Side-chain substitutions in a nanobody modelled against a Bacillus XRE family regulator

The site on this target, an XRE family transcriptional regulator from the Bacillus cereus group, posed a problem of mixed chemistry. Its helices and loops placed leucines among glutamines, charged side chains and exposed backbone, so a binder had to cover nonpolar surface while satisfying the polar groups that it shielded from water. No design was made or assayed, and all structures and binding effects were computed.

Target sequence: MAKLNTQRAKQIRLQLGYSQEEVAKHLECTKGSYCQMELGYRQPSLEKLGRLSKLYKVSTDELLEIS

Starting nanobody sequence: QVQLQESGGGLVAAGGSLRLSCAASGNIERPESMGWYRQAPGKERELVASITSGGRTNYADSVKGRFTISRDNAKNTVYLAMASLKPEDTAVYYCAALARLRPTGSGEPPPYNLYWGQGTQVTVSS

The predicted pose of the binder on its target:
């Protein structure tokens, strides 16, 4: 149903100048795990989605796509 | 409601310079981040440069040392100074801003959104 909008997540990360490692630190996961999320091979947990929303200051609606 | 207006694009010879400008307008607070992306035909849109309200910058490797991003917070305007232009820099350049609408009354502030301009063509002739 809903999944991470990977293009949007990458765009916002780059817009704010964060590396994948910096984002992973805020999500309390490995860089590789975040990299997999941004590639669409892994979905963030609800907790990690909430952390991402707070870090990027956007609503979860900006970070999700519904198929 | 939120509008981003690019200007400064055009045709320039290789080795030349251009300065792009983008003003964000509407009922918005100062953008948290402003930046430039570019898209050449048949390619994906890629980040060129971004700058946060606190001055943190991010550049694509392909433009480091040649392009400089800056902003005027009072005007909600971002600039891209492009020097030593190459034919490979030919693309439509899009402005982007991470911003939120001004809060109304005593409610919680709205979340930030990523807004896009309509793009300006930059063409670098050999």
């Amino acid at each position: 149903m809903a999944k991470l909008n990977t293009q949007r997540a990458k765009q916002i990360r780059l817009q704010l100048g964060y590396s994948q490692e910096e984002v992973a630190k805020h999500l309390e996961c490995t860089k590789g795990s975040y990299c997999q999320m941004e590639l669409g091979y892994r979905q963030p947990s609800l907790e990690k989605l909430g952390r991402l929303s707070k870090l990027y200051k956007v609503s979860t609606d900006e970070l999700l796509e519904i198929s | 409601q939120v509008q981003l207006q690019e200007s400064g694009g055009g045709l320039v010879a290789a080795g030349g310079s251009l300065r792009l400008s983008c003003a964000a307008s509407g009922n918005i607070e100062r953008p948290e981040s402003m930046g430039w992306y570019r898209q050449a035909p048949g390619k994906e849109r890629e980040l060129v440069a971004s700058i946060t309200s606190g001055g943190r910058t991010n550049y694509a490797d392909s433009v480091k040392g040649r392009f400089t991003i800056s902003r005027d917070n009072a005007k909600n305007t971002v600039y891209l100074a492009m020097a030593s232009l190459k034919p490979e820099d030919t693309a439509v350049y899009y402005c982007a801003a991470l911003a939120r609408l001004r809060p109304t009354g005593s409610g919680e502030p709205p979340p930030y959104n990523l807004y896009w301009g309509q793009g300006t063509q930059v063409t670098v002739s050999s």

Residues were numbered sequentially along each chain, without an antibody numbering scheme. Each step altered the parent sequence, meaning the best nanobody up to that point, and was compared with it.

The first step combined S50R in CDR2 with A96G in CDR3. Binder S50 had hydrogen-bonded to the backbone of target L14 and Q15 and rested against Q15, which also formed a hydrogen bond with the backbone of binder A96. The modelled interface deteriorated sharply, and the pair was discarded. No reliable placement of the nanobody emerged. Arginine may have been too large for the space, or glycine may have loosened the base of CDR3.

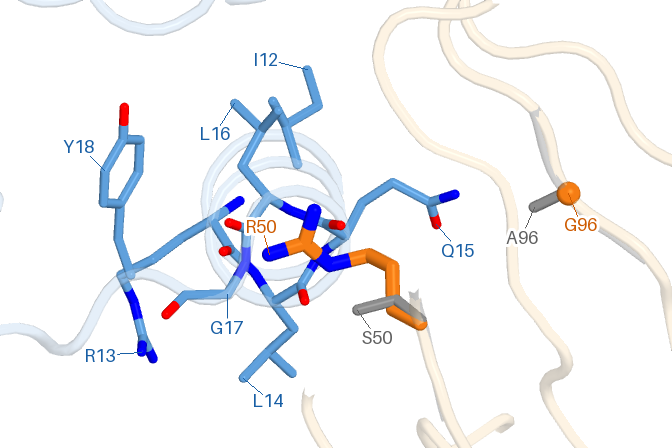
S50R and A96G overlaid on the parent pose near target L14, Q15 and G17, with old side chains in gray, new ones in orange and target residues in blue. Only one of the repeated predictions is pictured each time, with dashes for its possible hydrogen bonds; the text counts only contacts that most of the models share.

G35T added a side chain to a CDR1 position that had only grazed target Q15. The variant scored far below the parent sequence and was dropped. Its binding geometry was uncertain, but the glycine probably left room for Q15 or for neighbouring binder residues that a branched side chain would crowd.

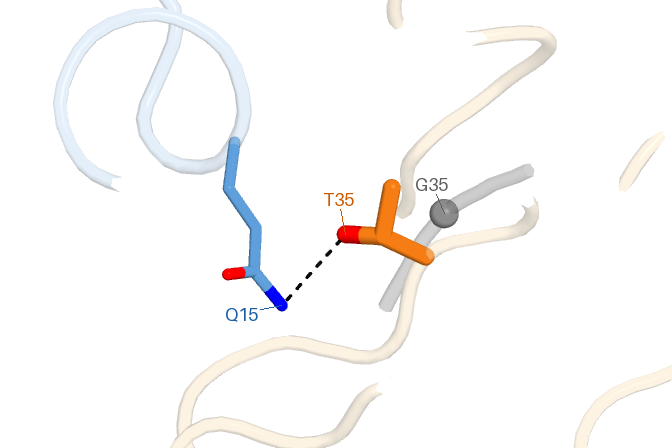
G35T beside target Q15.

N58L and L114F were introduced together. In CDR2, N58 had hydrogen-bonded to the backbone of target L14 and lain against G17, while L114 in CDR3 had contacted target Q15. The predicted effect was strongly negative, and neither substitution was kept. With no dependable structure, the cause could only be inferred: a leucine side chain cannot replace the amide's hydrogen bond, and phenylalanine may have crowded Q15.

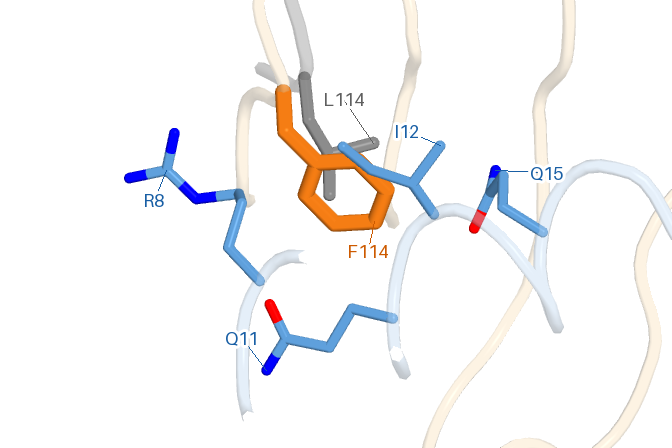
L114F near target R8, Q11, I12 and Q15.

The next step paired R56K with L114I. Binder R56, in CDR2, had formed a salt bridge with target E22 and a hydrogen bond to the backbone of G17, and binder L114 had leaned on target Q15. By the model, this variant was much less likely to bind, and it was set aside. It adopted no well-defined orientation. Lysine kept the charge but may have been unable to span both partners as arginine's broad guanidinium group did. The earlier branching of isoleucine could equally have been responsible.

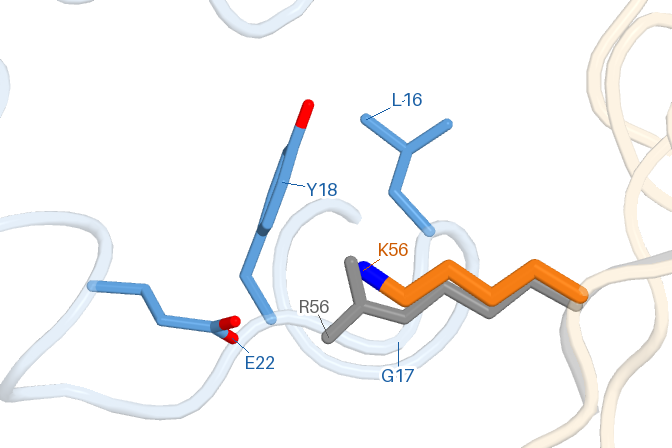
R56K with target L16, G17, Y18 and E22.

N113Y placed an aromatic ring at a CDR3 position where asparagine had contacted target E62. The score was essentially unchanged, so asparagine stayed. Tyrosine also lay against E62, which suggested that extra bulk alone offered little beside this acidic residue.

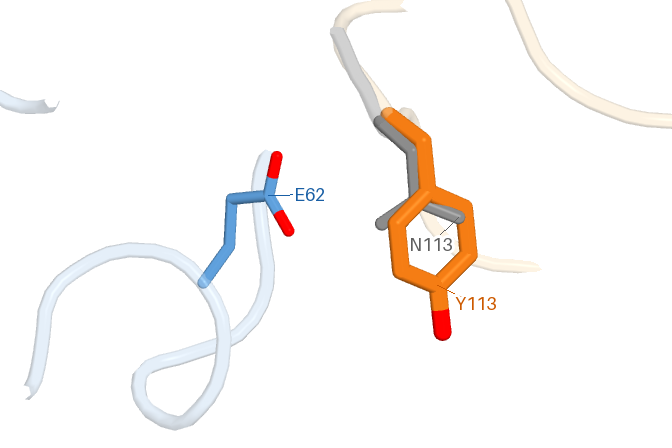
N113Y next to target E62.

S33P replaced a CDR1 serine that had nestled against target Q15 and hydrogen-bonded to both its backbone and its side chain. The result was far inferior by the score and was rejected. The complex could not be modelled with confidence. Proline lacks a hydroxyl and constrains the backbone, so it probably removed these bonds and may also have distorted the loop.

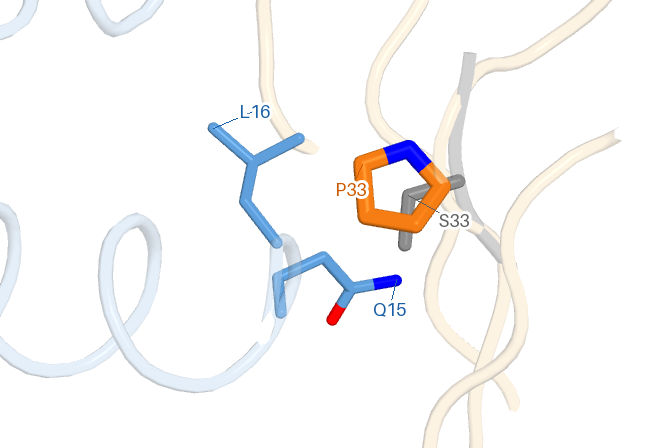
S33P superimposed on the parent pose, with target Q15 and L16.

E32I in CDR1 and Y112H in CDR3 both altered partners of target K57. E32 had formed a salt bridge with it, while Y112 had rested against it and shared a backbone-to-backbone hydrogen bond. The modelled interface improved, and this variant became the parent sequence. I32 contacted target L16 as well as K57, and H112 lay along K57 and hydrogen-bonded to its backbone. Covering the leucine and the lysine's hydrocarbon stem may have been worth more than an exposed salt bridge, and histidine offered a compact polar ring. This step could not apportion the gain between them.

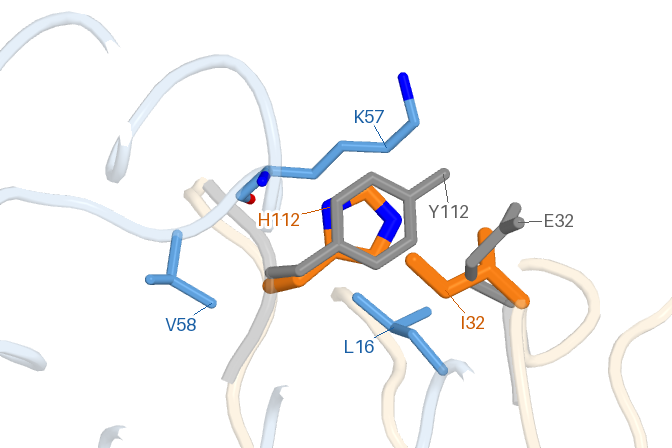
E32I and Y112H around target L16, K57 and V58.

S33R and L98P were then applied to the new parent sequence, replacing the serine bonded to target Q15 and a CDR3 leucine that had covered target L16. The variant scored far below its parent and was abandoned. No trustworthy arrangement of the complex was found. Arginine probably could not fit where serine had, and proline may have cost nonpolar contact or bent CDR3.

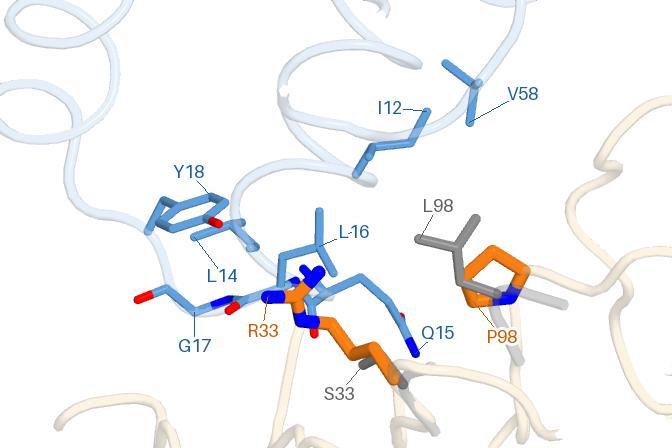
S33R and L98P laid over the parent pose, near target L14, Q15, L16 and G17.

I32T and S33T put threonine at adjacent CDR1 positions, where isoleucine had touched target L16 and K57 and serine had bonded to target Q15. A large negative effect was predicted, and the parent sequence stood. The new contacts could not be assigned reliably. Threonine made position 32 less hydrophobic, and at position 33 its added methyl group may have pushed the hydroxyl out of alignment.

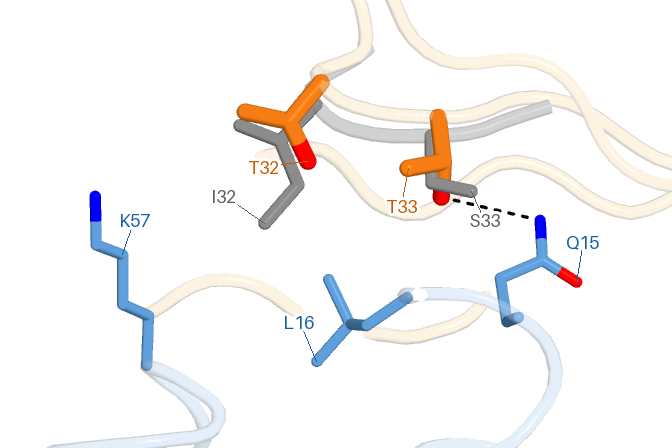
I32T and S33T with target Q15, L16 and K57.

I32A, made alone, shortened the binder side chain that had reached target L16 and K57. The modelled interface deteriorated, and isoleucine was retained. Alanine made no persistent contact with the target, supporting the inference that this position needed enough nonpolar bulk to reach those residues.

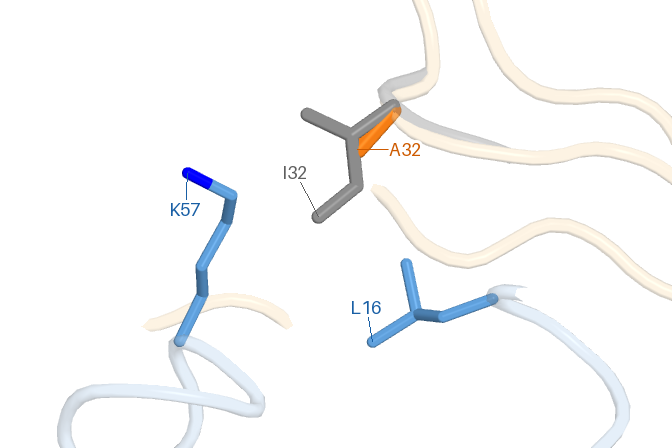
I32A opposite target L16 and K57.

I32T was next combined with A97L in CDR3. The isoleucine had bridged target L16 and K57, whereas the alanine had only brushed target Q15. This pair was much inferior by the score and was not carried forward. T32 kept just a marginal contact with L16, and L97 engaged Q15 no more than alanine had, although binder Y37 gained contact with target Q11. Lost packing at position 32 was consistent with the I32A result, but a penalty from the larger L97 could not be excluded.

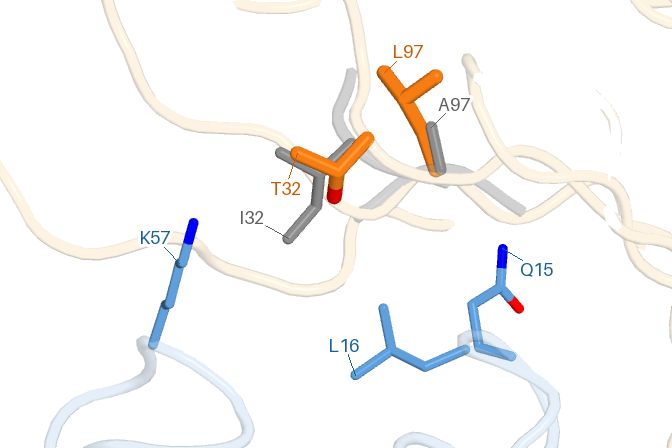
I32T and A97L near target Q15, L16 and K57.

E108P changed a CDR3 residue that had no lasting contact with the target. The predicted effect was neutral, and the parent sequence remained. Proline also stayed clear of the target, so neither charge nor flexibility at this point of the loop appeared to matter much.

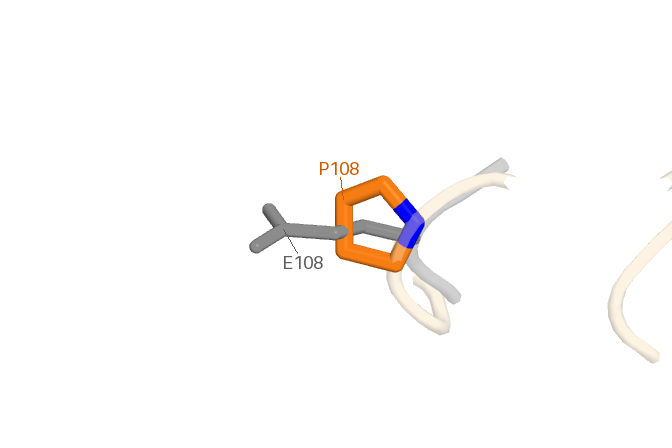
E108P, with no target residue close enough to be drawn.

S50L exchanged the binder serine that had hydrogen-bonded to the backbone of target L14 and Q15 for a larger, nonpolar residue. The model rated this variant far less likely to bind, and it was discarded. Leucine still touched Q15, but the hydrogen bonds were gone. Binder I32 and T52 also lost contact with target L16, and binder R56 lost its bond to the backbone of target G17, while binder L114 gained contact with target Q11 and I12. The spread of these changes suggested that leucine had shifted the nanobody on the site.

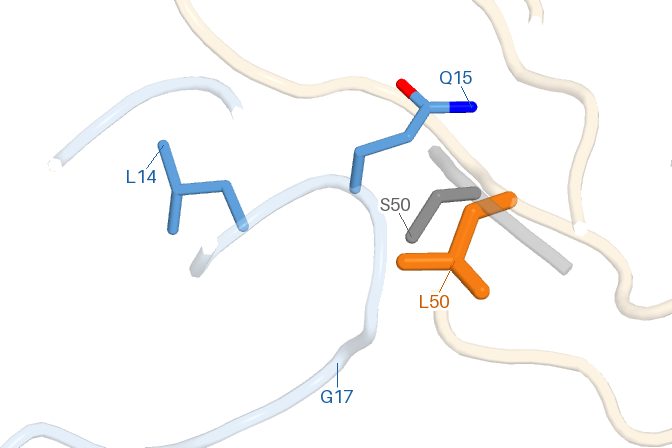
S50L beside target L14, Q15 and G17.

S50V altered the same backbone-bonding serine and was accompanied by A96P, at the binder position whose own backbone had bonded to target Q15. The variant scored below the parent sequence and was not adopted. V50 and P96 both sat against Q15 without hydrogen bonds. In the nanobody framework, Y37 lost its bonds to target Q15 and the Q11 backbone, and L47 parted from target L14. Nonpolar contact apparently did not compensate for the polar network, although the share of each substitution was unresolved.

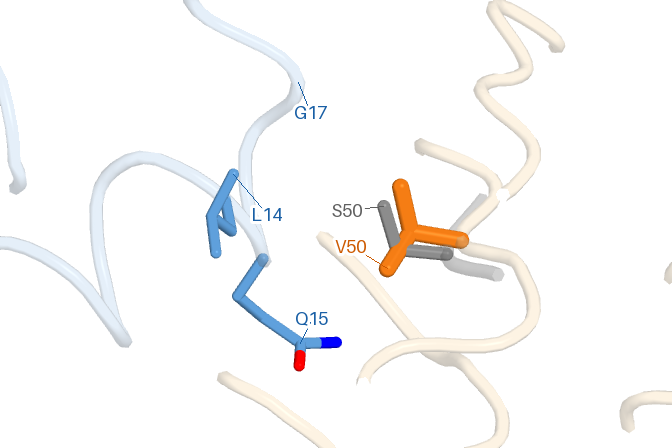
S50V facing target L14, Q15 and G17.

R30I removed a positive charge from a CDR1 position that had not consistently touched the target. The modelled interface was about as good as before, and arginine was left in place. Isoleucine found no stable partner either, presumably because the position lay outside the binding surface.

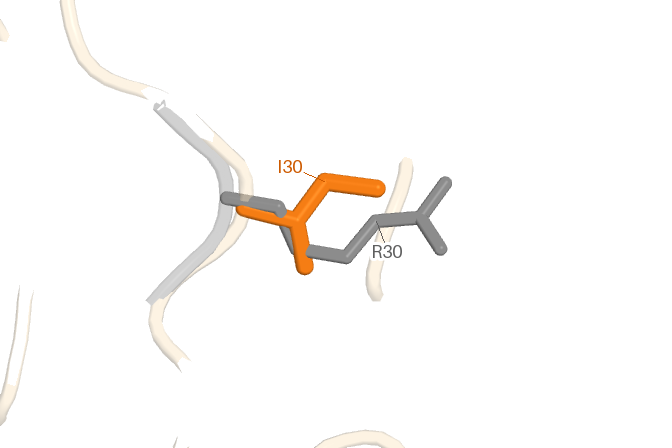
R30I, with no target residue within drawing range.

N113K replaced a CDR3 asparagine that, in the current parent sequence, only skimmed target E62. The predicted effect was positive, and the substitution joined the parent sequence. Lysine settled against E62, although no salt bridge was seen. Since tyrosine had also contacted E62 without benefit in the earlier background, a positive charge near the carboxylate was a more plausible explanation than contact alone.

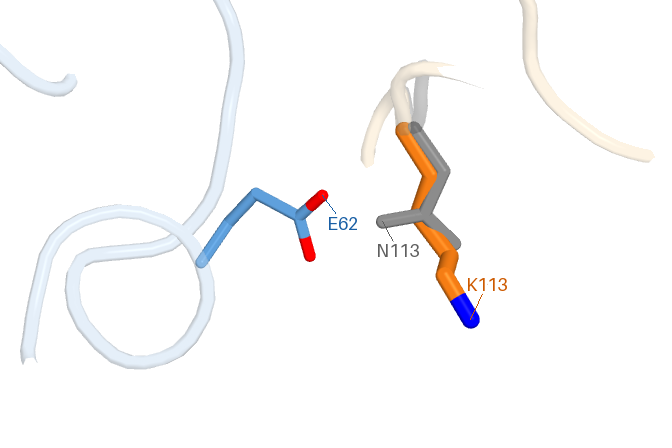
N113K alongside target E62.

P110L replaced a CDR3 proline that had made no sustained contact with the target. The variant scored about level with the parent sequence, which was kept. Leucine did not engage the target either, suggesting, as at position 108, that this stretch of the loop contributed little directly.

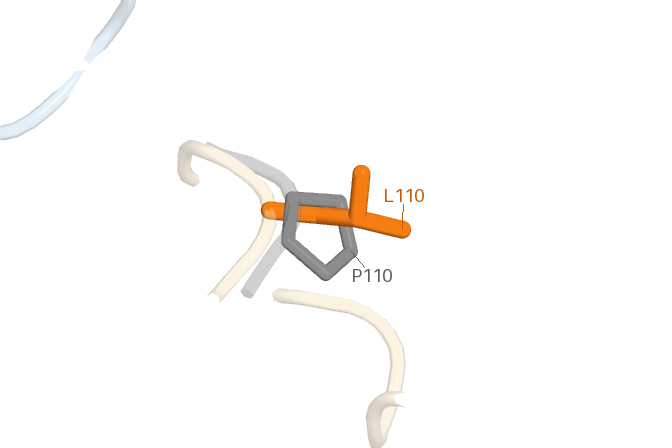
P110L, with no target residue near enough to appear.

H112M removed a binder histidine that had lain against target K57 and hydrogen-bonded to its backbone through both ring and main chain. The variant was inferior by the score, so histidine stayed. Methionine contacted target K57 and V58 but made neither hydrogen bond. Polar anchoring to the target loop therefore seemed more valuable here than broader nonpolar contact.

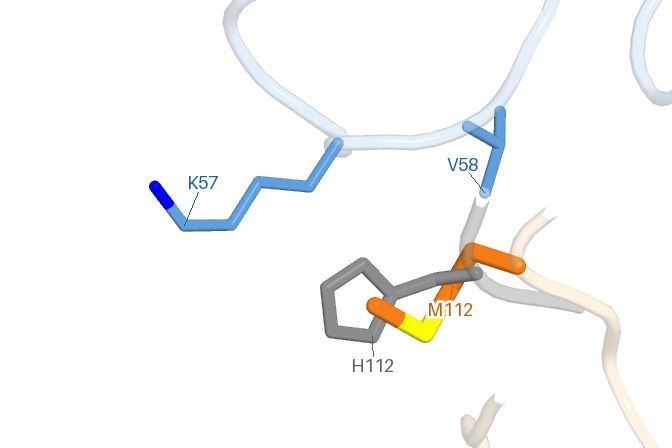
H112M with target K57 and V58.

The best design overall carried E32I, Y112H and N113K. It scored far above the starting nanobody, and its interface was predicted with confidence.

Final nanobody sequence: QVQLQESGGGLVAAGGSLRLSCAASGNIERPISMGWYRQAPGKERELVASITSGGRTNYADSVKGRFTISRDNAKNTVYLAMASLKPEDTAVYYCAALARLRPTGSGEPPPHKLYWGQGTQVTVSS

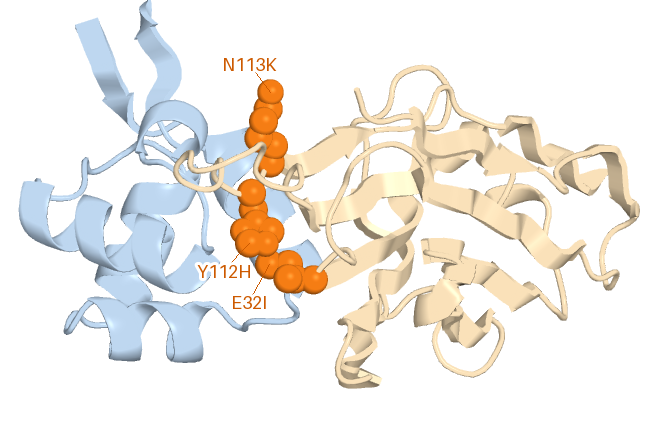
The whole final complex, with the target in pale blue, the binder in pale orange and the side chains introduced by E32I, Y112H and N113K as orange spheres.

Taken together, the predictions favored a close-fitting polar centre around target Q15 and the neighbouring backbone. On the binder, this meant small hydroxyl side chains at S33 and S50, glycine at position 35, and preserved hydrogen bonds from Y37, N58 and the backbone of A96, with R56 reaching target G17 and E22. Around this centre, binder L47 covered target L14, binder T52 and L98 covered target L16, and binder L114 and W116 met target Q15 and Q11, respectively. The evidence was most direct for positions 33, 35 and 50, because the others were changed only in pairs or not at all.

At the edge of the site, the predictions favored a sizeable nonpolar residue such as isoleucine at binder position 32 against target L16 and K57, a hydrogen-bonding residue such as histidine at 112 for the backbone of target K57, and lysine at 113 beside target E62. They were indifferent to the substitutions tried at binder positions 30, 108 and 110. They disfavored added bulk or proline around target Q15, a shorter side chain at binder position 32, and the exchange of hydrogen bonds to the target backbone for purely nonpolar contact.